The target is a flavodoxin-like fold domain-containing protein from Flavobacteriales: MLHSSTLFIAGNPHADTSAFIHDLQPIIRALDIDWMALSDESSGGNFNVPALQEKLSQPTNIVLHFPLYWYSPPALVKHWLDSILTPGWAFPSTTSRLRGKSLILSITTGAPLDSFQPDGANGATLEALLLPLKRTALYCGMNWGGIVASQWNSSDSENAALSTTTKRHSDDLVARITAQG

The starting design is a 70-residue minibinder: SKREEIEELYRGFRERYREAARDVGRNYRSFVSGGESPEEAARRARKVMRLVDEILLERFLKQVEAVLAR

Modelled complex:
Amino acid sequence: MLHSSTLFIAGNPHADTSAFIHDLQPIIRALDIDWMALSDESSGGNFNVPALQEKLSQPTNIVLHFPLYWYSPPALVKHWLDSILTPGWAFPSTTSRLRGKSLILSITTGAPLDSFQPDGANGATLEALLLPLKRTALYCGMNWGGIVASQWNSSDSENAALSTTTKRHSDDLVARITAQG
Amino acid sequence: SKREEIEELYRGFRERYREAARDVGRNYRSFVSGGESPEEAARRARKVMRLVDEILLERFLKQVEAVLAR
Repeated sequence: MLHSSTLFIAGNPHADTSAFIHDLQPIIRALDIDWMALSDESSGGNFNVPALQEKLSQPTNIVLHFPLYWYSPPALVKHWLDSILTPGWAFPSTTSRLRGKSLILSITTGAPLDSFQPDGANGATLEALLLPLKRTALYCGMNWGGIVASQWNSSDSENAALSTTTKRHSDDLVARITAQG
Repeated sequence: SKREEIEELYRGFRERYREAARDVGRNYRSFVSGGESPEEAARRARKVMRLVDEILLERFLKQVEAVLAR
């Protein structure tokens, strides 16, 4: 496969205090994947929409990362989507600037991954919980690249477990990115 | 020439390594200022840098193999 460009978007409201993101960032950059943190792009609750739309127009693959908050993306991610997916730019799908790009979700959960099942403690799969993001991607003409998830608890910032988890997570992301196309 | 291509690949590998080291250094300072012991933060930084080094070396060697195969 020819080298496709990828943008990794960290949607953590507090990316500057996330050990997972801090460990993952140098790994992602070593993989020659571009990096952006939404918390760096928001000032006073505002995004520079034209500038961010230009960044989104460049890559073939978009990886949107966030911790799962209340079975959903954090408010920062939703606000960003509401701001950036404008008429004439993101839809209709036939003329969308996102047409043909892949969206991959990169998720962390506080709870064990196997608890996200209909008969598990969290009562639904991650796929079911994040269906609105899949529908958003499809509506904007994108391909759905699936979900990469890892359990991460901020109280478990012990370096041995964190490094193993972030390596596995990055390998899974590379596999998803490689599968697009 | 192939030698010139490989030298350029090596310079790129070195530059990406330096970029990652700067990231890890910034993260180290953030963790220590947030209350992590300097010793634990340093061990974490070393583990991440070893992983980065493995990734960059693997990519560099694949790129060199591709040049040599032409």

The site is mostly one helical stretch of the target, from A19 to L31, with K167 alongside. The binder's first helix lays F31, N27, V24 and D23 along target A19, H22, P26 and R29. Its second helix pairs R44 with target D23 and sets V48, L51, V52, I55, L56 and R59 against a largely nonpolar strip that includes target P26, I27, A30 and L31. All structures and binding effects here are computed, not measured.

## Trial 1: F31I + R59Q

F31I + R59Q leaves predicted affinity about level. Binder I31 still touches target H22 but no longer reaches A19, while binder Q59 trades packing on target L31 for a hydrogen bond to the A30 backbone. The starting design remains the running best.

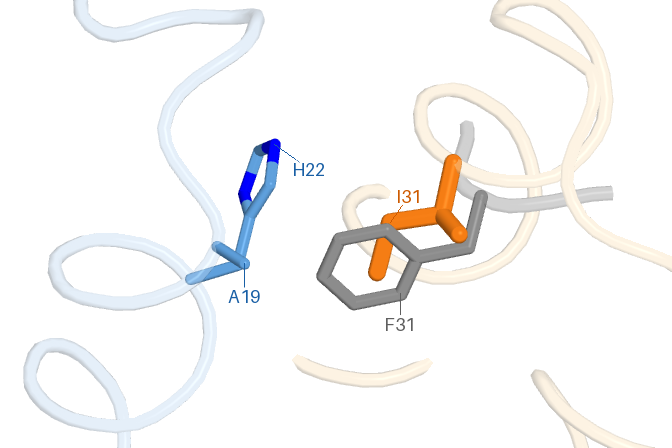
F31I beside target A19 and H22, with the old side chain gray, the new one orange and target residues blue. Throughout, dashed lines are the polar contacts of just the one model drawn; the text follows the consensus of the predictions, so the two can differ.

## Trial 2: S30T + V52E

S30T + V52E ranks far lower, and the model cannot place the binder with confidence. Binder S30 only grazes target D16, whereas V52 rests on target P26. A carboxylate forced against that nonpolar ring is the likelier culprit, though neither swap is tested alone.

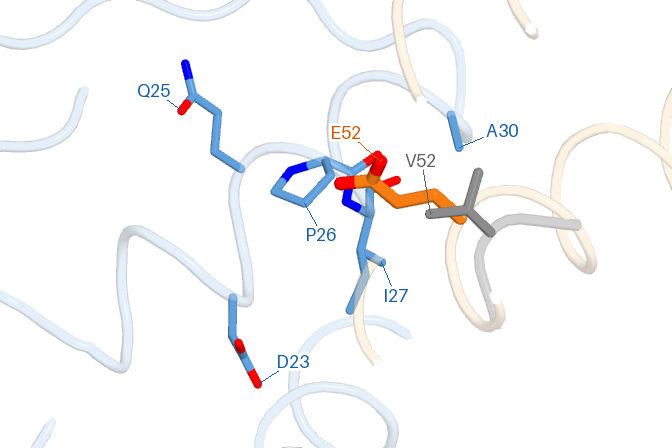
V52E laid onto the earlier design's pose, near target P26, I27 and A30.

## Trial 3: L51H + R59I

With L51H + R59I, the ranking hardly moves. Binder H51 keeps target K167 and exchanges I27 for S163, while binder I59 leaves target L31 and only brushes M1 and A30. Neither swap is kept.

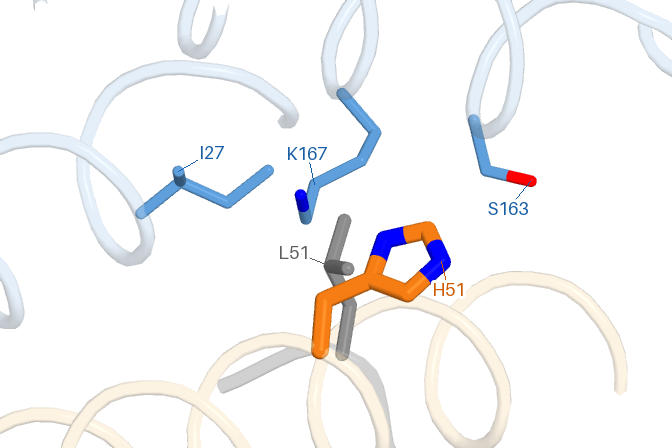
L51H with target I27, S163 and K167.

## Trial 4: L51F + Q63R

L51F + Q63R is predicted to strengthen binding greatly and becomes the running best. Binder F51 lies against target S163 and K167, where a flat ring suits the lysine's aliphatic stem. Binder position 63, previously without a steady partner, now forms a salt bridge with target D32. Binder R16 also reaches D32, and binder R44 and K47 hydrogen-bond to target N159 and T164, respectively. Either swap could account for the gain.

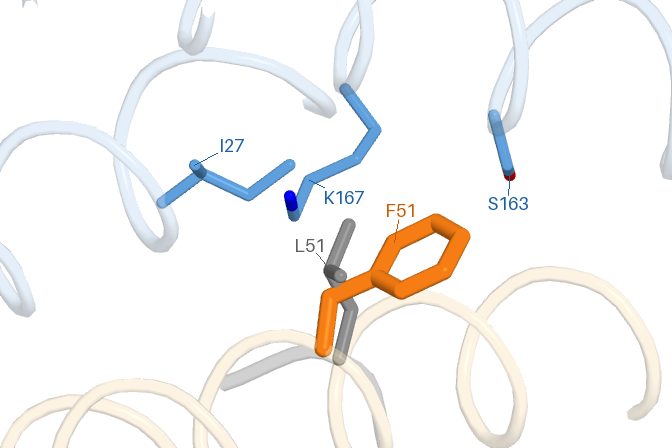
L51F with target I27, S163 and K167.

## Trial 5: E40V + K47L

Predicted affinity rises with E40V + K47L, and both are carried forward. Binder position 40 loses its backbone hydrogen bond to target N159. Binder L47 stays on target S163 but gives up the hydrogen bond to T164, which binder F51 now packs against. Since polar contacts are lost, the benefit may come from having fewer charged groups to strip of water.

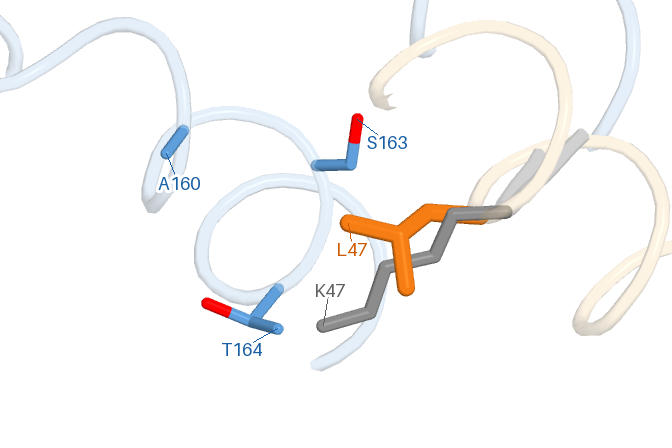
K47L with target A160, S163 and T164.

## Trial 6: V52I + I55V

V52I + I55V ranks far below the running best. Binder I52 covers the same target P26, I27 and A30 as valine, but the shorter V55 keeps only target L31, losing A30 and K167. Binder V48 also loses target P26, and binder N27 a hydrogen bond to H22. Shifting a single carbon between these positions seems to unsettle a close fit.

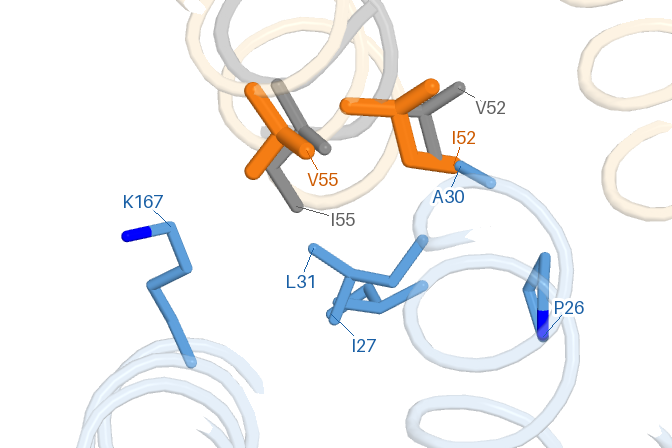
V52I + I55V against target P26, I27, A30, L31 and K167.

## Trial 7: N27D + R59W

N27D + R59W is computed to be unfavorable. Binder D27 still hydrogen-bonds to target H22 but loses the bond to its backbone, as expected when an amide donor is removed. Binder W59 finds no steady replacement for target L31, and the salt bridge from binder R63 to target D32 disappears. Any of these losses could contribute.

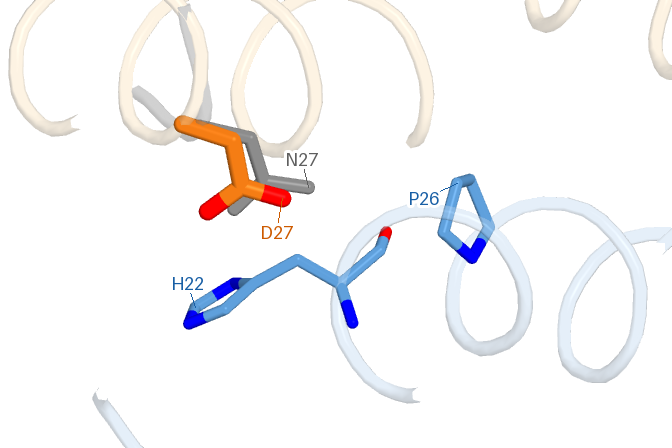
N27D beside target H22 and P26.

## Trial 8: F51Y + I55M

Predicted affinity falls sharply with F51Y + I55M. Binder Y51 holds target I27 and K167 but loses S163 and T164, while binder M55 keeps target L31 and exchanges A30 and K167 for I27. The salt bridge between binder R63 and target D32 goes too. The added hydroxyl and the flexible methionine may each fit less well.

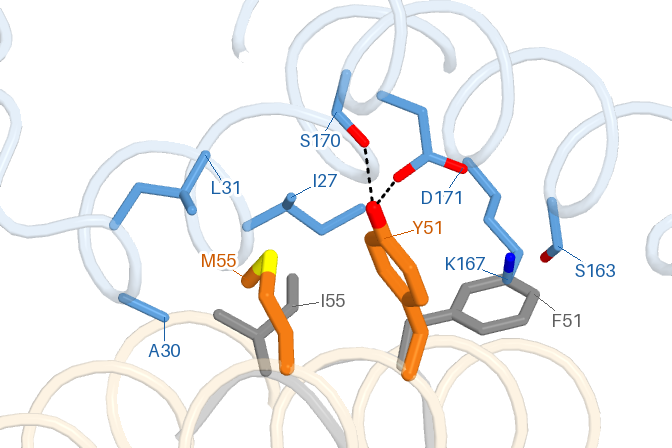
F51Y + I55M among target I27, A30, L31, S163 and K167.

## Trial 9: F51Y + L56R

F51Y + L56R is predicted to weaken binding greatly. Binder R56 keeps leucine's contact with target A30 and adds a hydrogen bond to the R29 backbone and a salt bridge to D32. However, binder R16 loses its own bond to that backbone, and Y51 again misses target T164. Tyrosine is common to this drop and the previous one, suggesting that its hydroxyl is poorly accommodated.

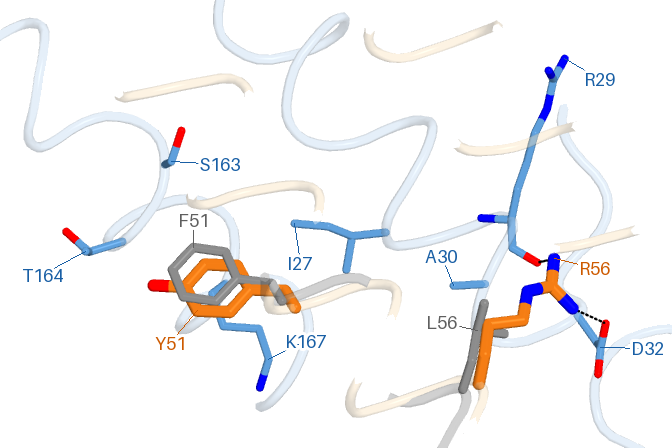
F51Y + L56R with target I27, R29, A30, D32, S163, T164 and K167.

## Trial 10: N27L + F31L

The N27L + F31L variant ranks lower. Binder L27 touches target H22 but cannot hydrogen-bond with its side chain, and binder L31 loses the phenylalanine's hold on target A19 and H22. New links from binder E19 to target R29 and binder S30 to H22 evidently do not compensate. As with aspartate, the missing amide at 27 is a plausible cause.

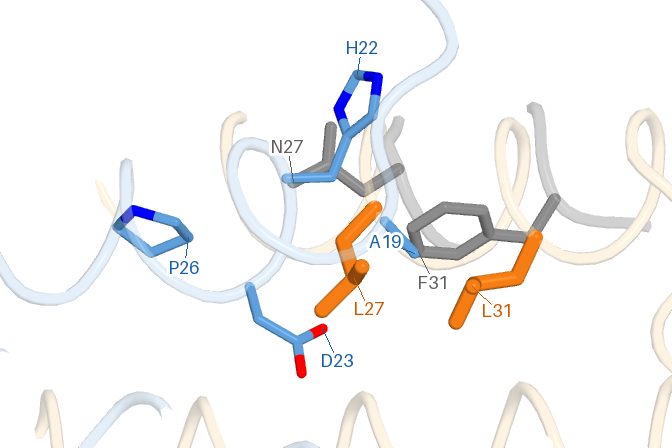
N27L + F31L near target A19, H22, D23 and P26.

## Trial 11: N27Q + I55L

N27Q + I55L is computed to be strongly unfavorable. Binder Q27 keeps its packing and backbone bond at target H22, losing only the bond to the ring. Binder L55 touches target A30, L31 and K167, just as isoleucine does. The contacts hardly explain so large a drop, although leucine's different branching may matter.

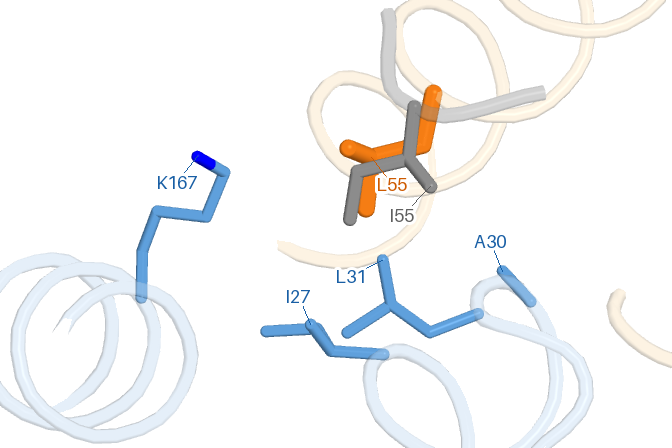
I55L against target I27, A30, L31 and K167.

## Trial 12: F31T + V52S

F31T + V52S makes little difference to predicted affinity and is not kept. Binder T31 replaces packing on target A19 and H22 with a hydrogen bond to H22, while binder N27 loses one there. Binder S52 only skims target P26, I27 and A30. A small side chain seems tolerable at 52, though new links from binder E19 to target R29 and binder S30 to the target D16 backbone may mask a cost.

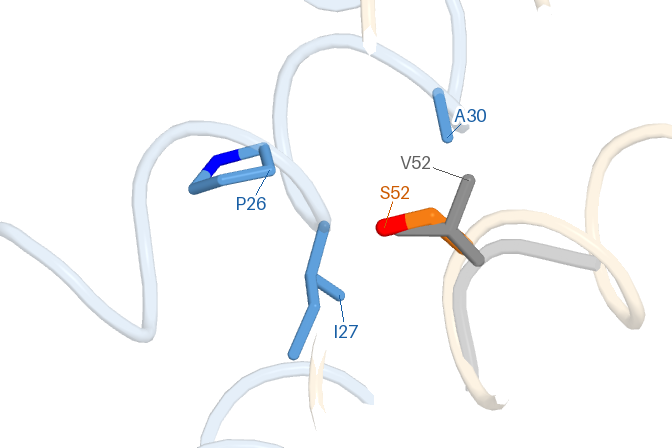
V52S over target P26, I27 and A30.

## Trial 13: E36Q + R59I

E36Q + R59I ranks about level with the running best, which stands. Binder position 36, in a loop, goes from no steady contact to grazing target N159. Binder I59 leaves target L31 and only brushes A30, again suggesting that arginine contributes little here.

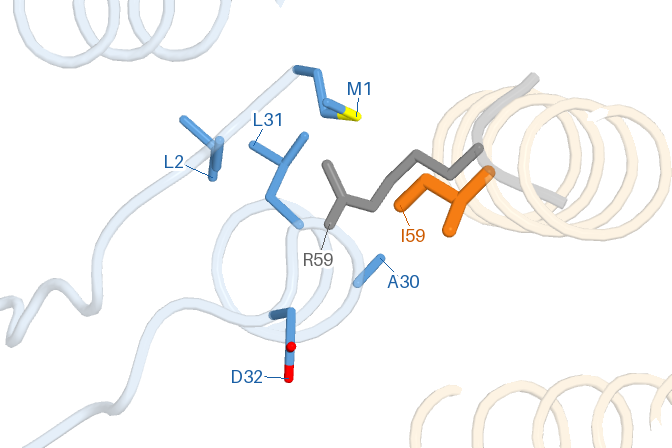
R59I near target A30, L31 and D32.

## Trial 14: D23E + R44M

D23E + R44M ranks far lower, with no reliable binding mode. In the running best, binder D23 pairs with target R29 and binder R44 with target D23. Methionine cannot form the latter salt bridge, and the longer glutamate may misplace the former. These charge pairs probably help position the helices, but their separate roles are unresolved.

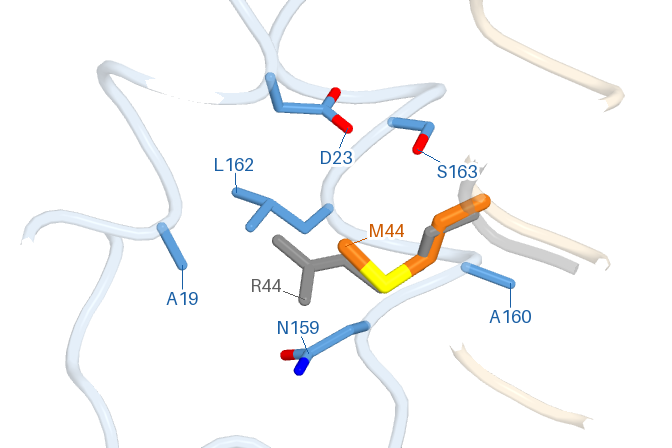
R44M with target A19, D23, N159, A160, L162 and S163.

## Trial 15: L47F + R59M

L47F + R59M is predicted to weaken binding. Binder F47 adds target A160 to S163, and binder M59 preserves the contact with target L31. Elsewhere the binder gains contacts with target N159, but its F51 loses target T164 and its R16 loses polar bonds to target R29 and D32. The larger ring may shift the binder slightly.

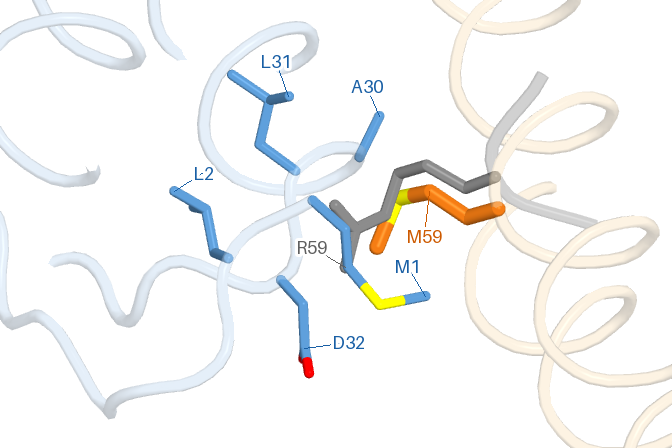
R59M near target A30, L31 and D32.

## Trial 16: G12A + R43E

G12A + R43E ranks higher and becomes the running best. Binder E43 settles on target A160, which arginine only grazes; binder V40 now packs on target N159, and binder R44 gains a backbone hydrogen bond with target S163. Binder position 12 has no steady target contact either way, so any benefit from alanine probably comes from steadying the helix.

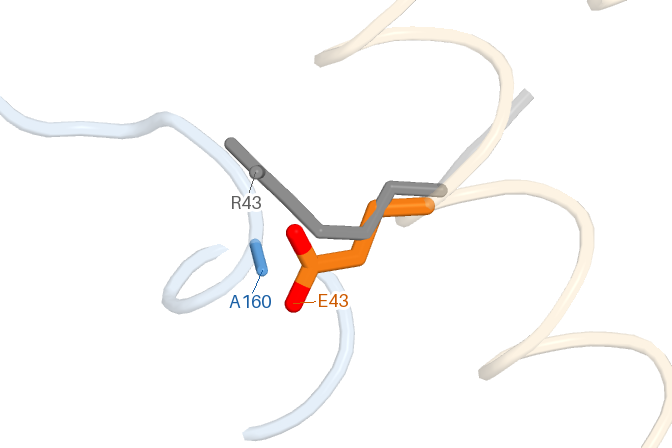
R43E beside target A160.

## Trial 17: N27Q + R59A

Predicted affinity is essentially unchanged by N27Q + R59A, and neither is kept. Binder Q27 again retains the bond to the target H22 backbone but not to its ring. Binder A59 gives up the packing and salt bridge that R59 now makes with target D32. Glutamine's apparent tolerance here points to I55L as the main cause of the drop in trial 11.

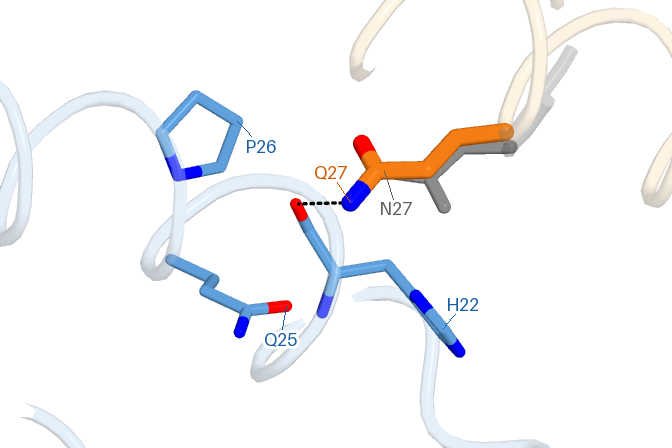
N27Q beside target H22, Q25 and P26.

## What this target wants

The best design overall comes from trial 16. It carries G12A + E40V + R43E + K47L + L51F + Q63R, ranks far above the start and has a confidently predicted interface.

Its sequence is: SKREEIEELYRAFRERYREAARDVGRNYRSFVSGGESPEVAAERARLVMRFVDEILLERFLKRVEAVLAR

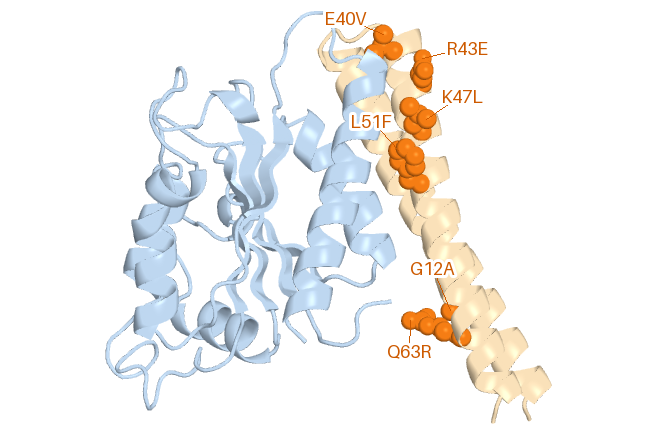
The final complex, with the target pale blue, the binder pale orange and side chains that differ from the start as orange spheres.

The predictions favor a closely fitted nonpolar center: binder F51 against target I27, S163, T164 and K167, binder I55 on target A30 and L31, and a small uncharged residue at binder 52 over target P26. Binder V24, V48 and L56 complete that surface. Beside it, the favored combination of binder V40, E43 and L47 meets target N159, A160 and S163.

Around the center, they favor an amide at binder 27 for the target H22 backbone, binder D23 opposite target R29, binder R44 opposite target D23, and binder R16 and R63 near target D32. Binder positions 31 and 59 appear more forgiving.

The swaps to avoid, all judged in pairs, are chiefly tyrosine at binder 51, glutamate at 52, valine, methionine or leucine at 55, aspartate or leucine at 27, and changing binder D23 and R44 together.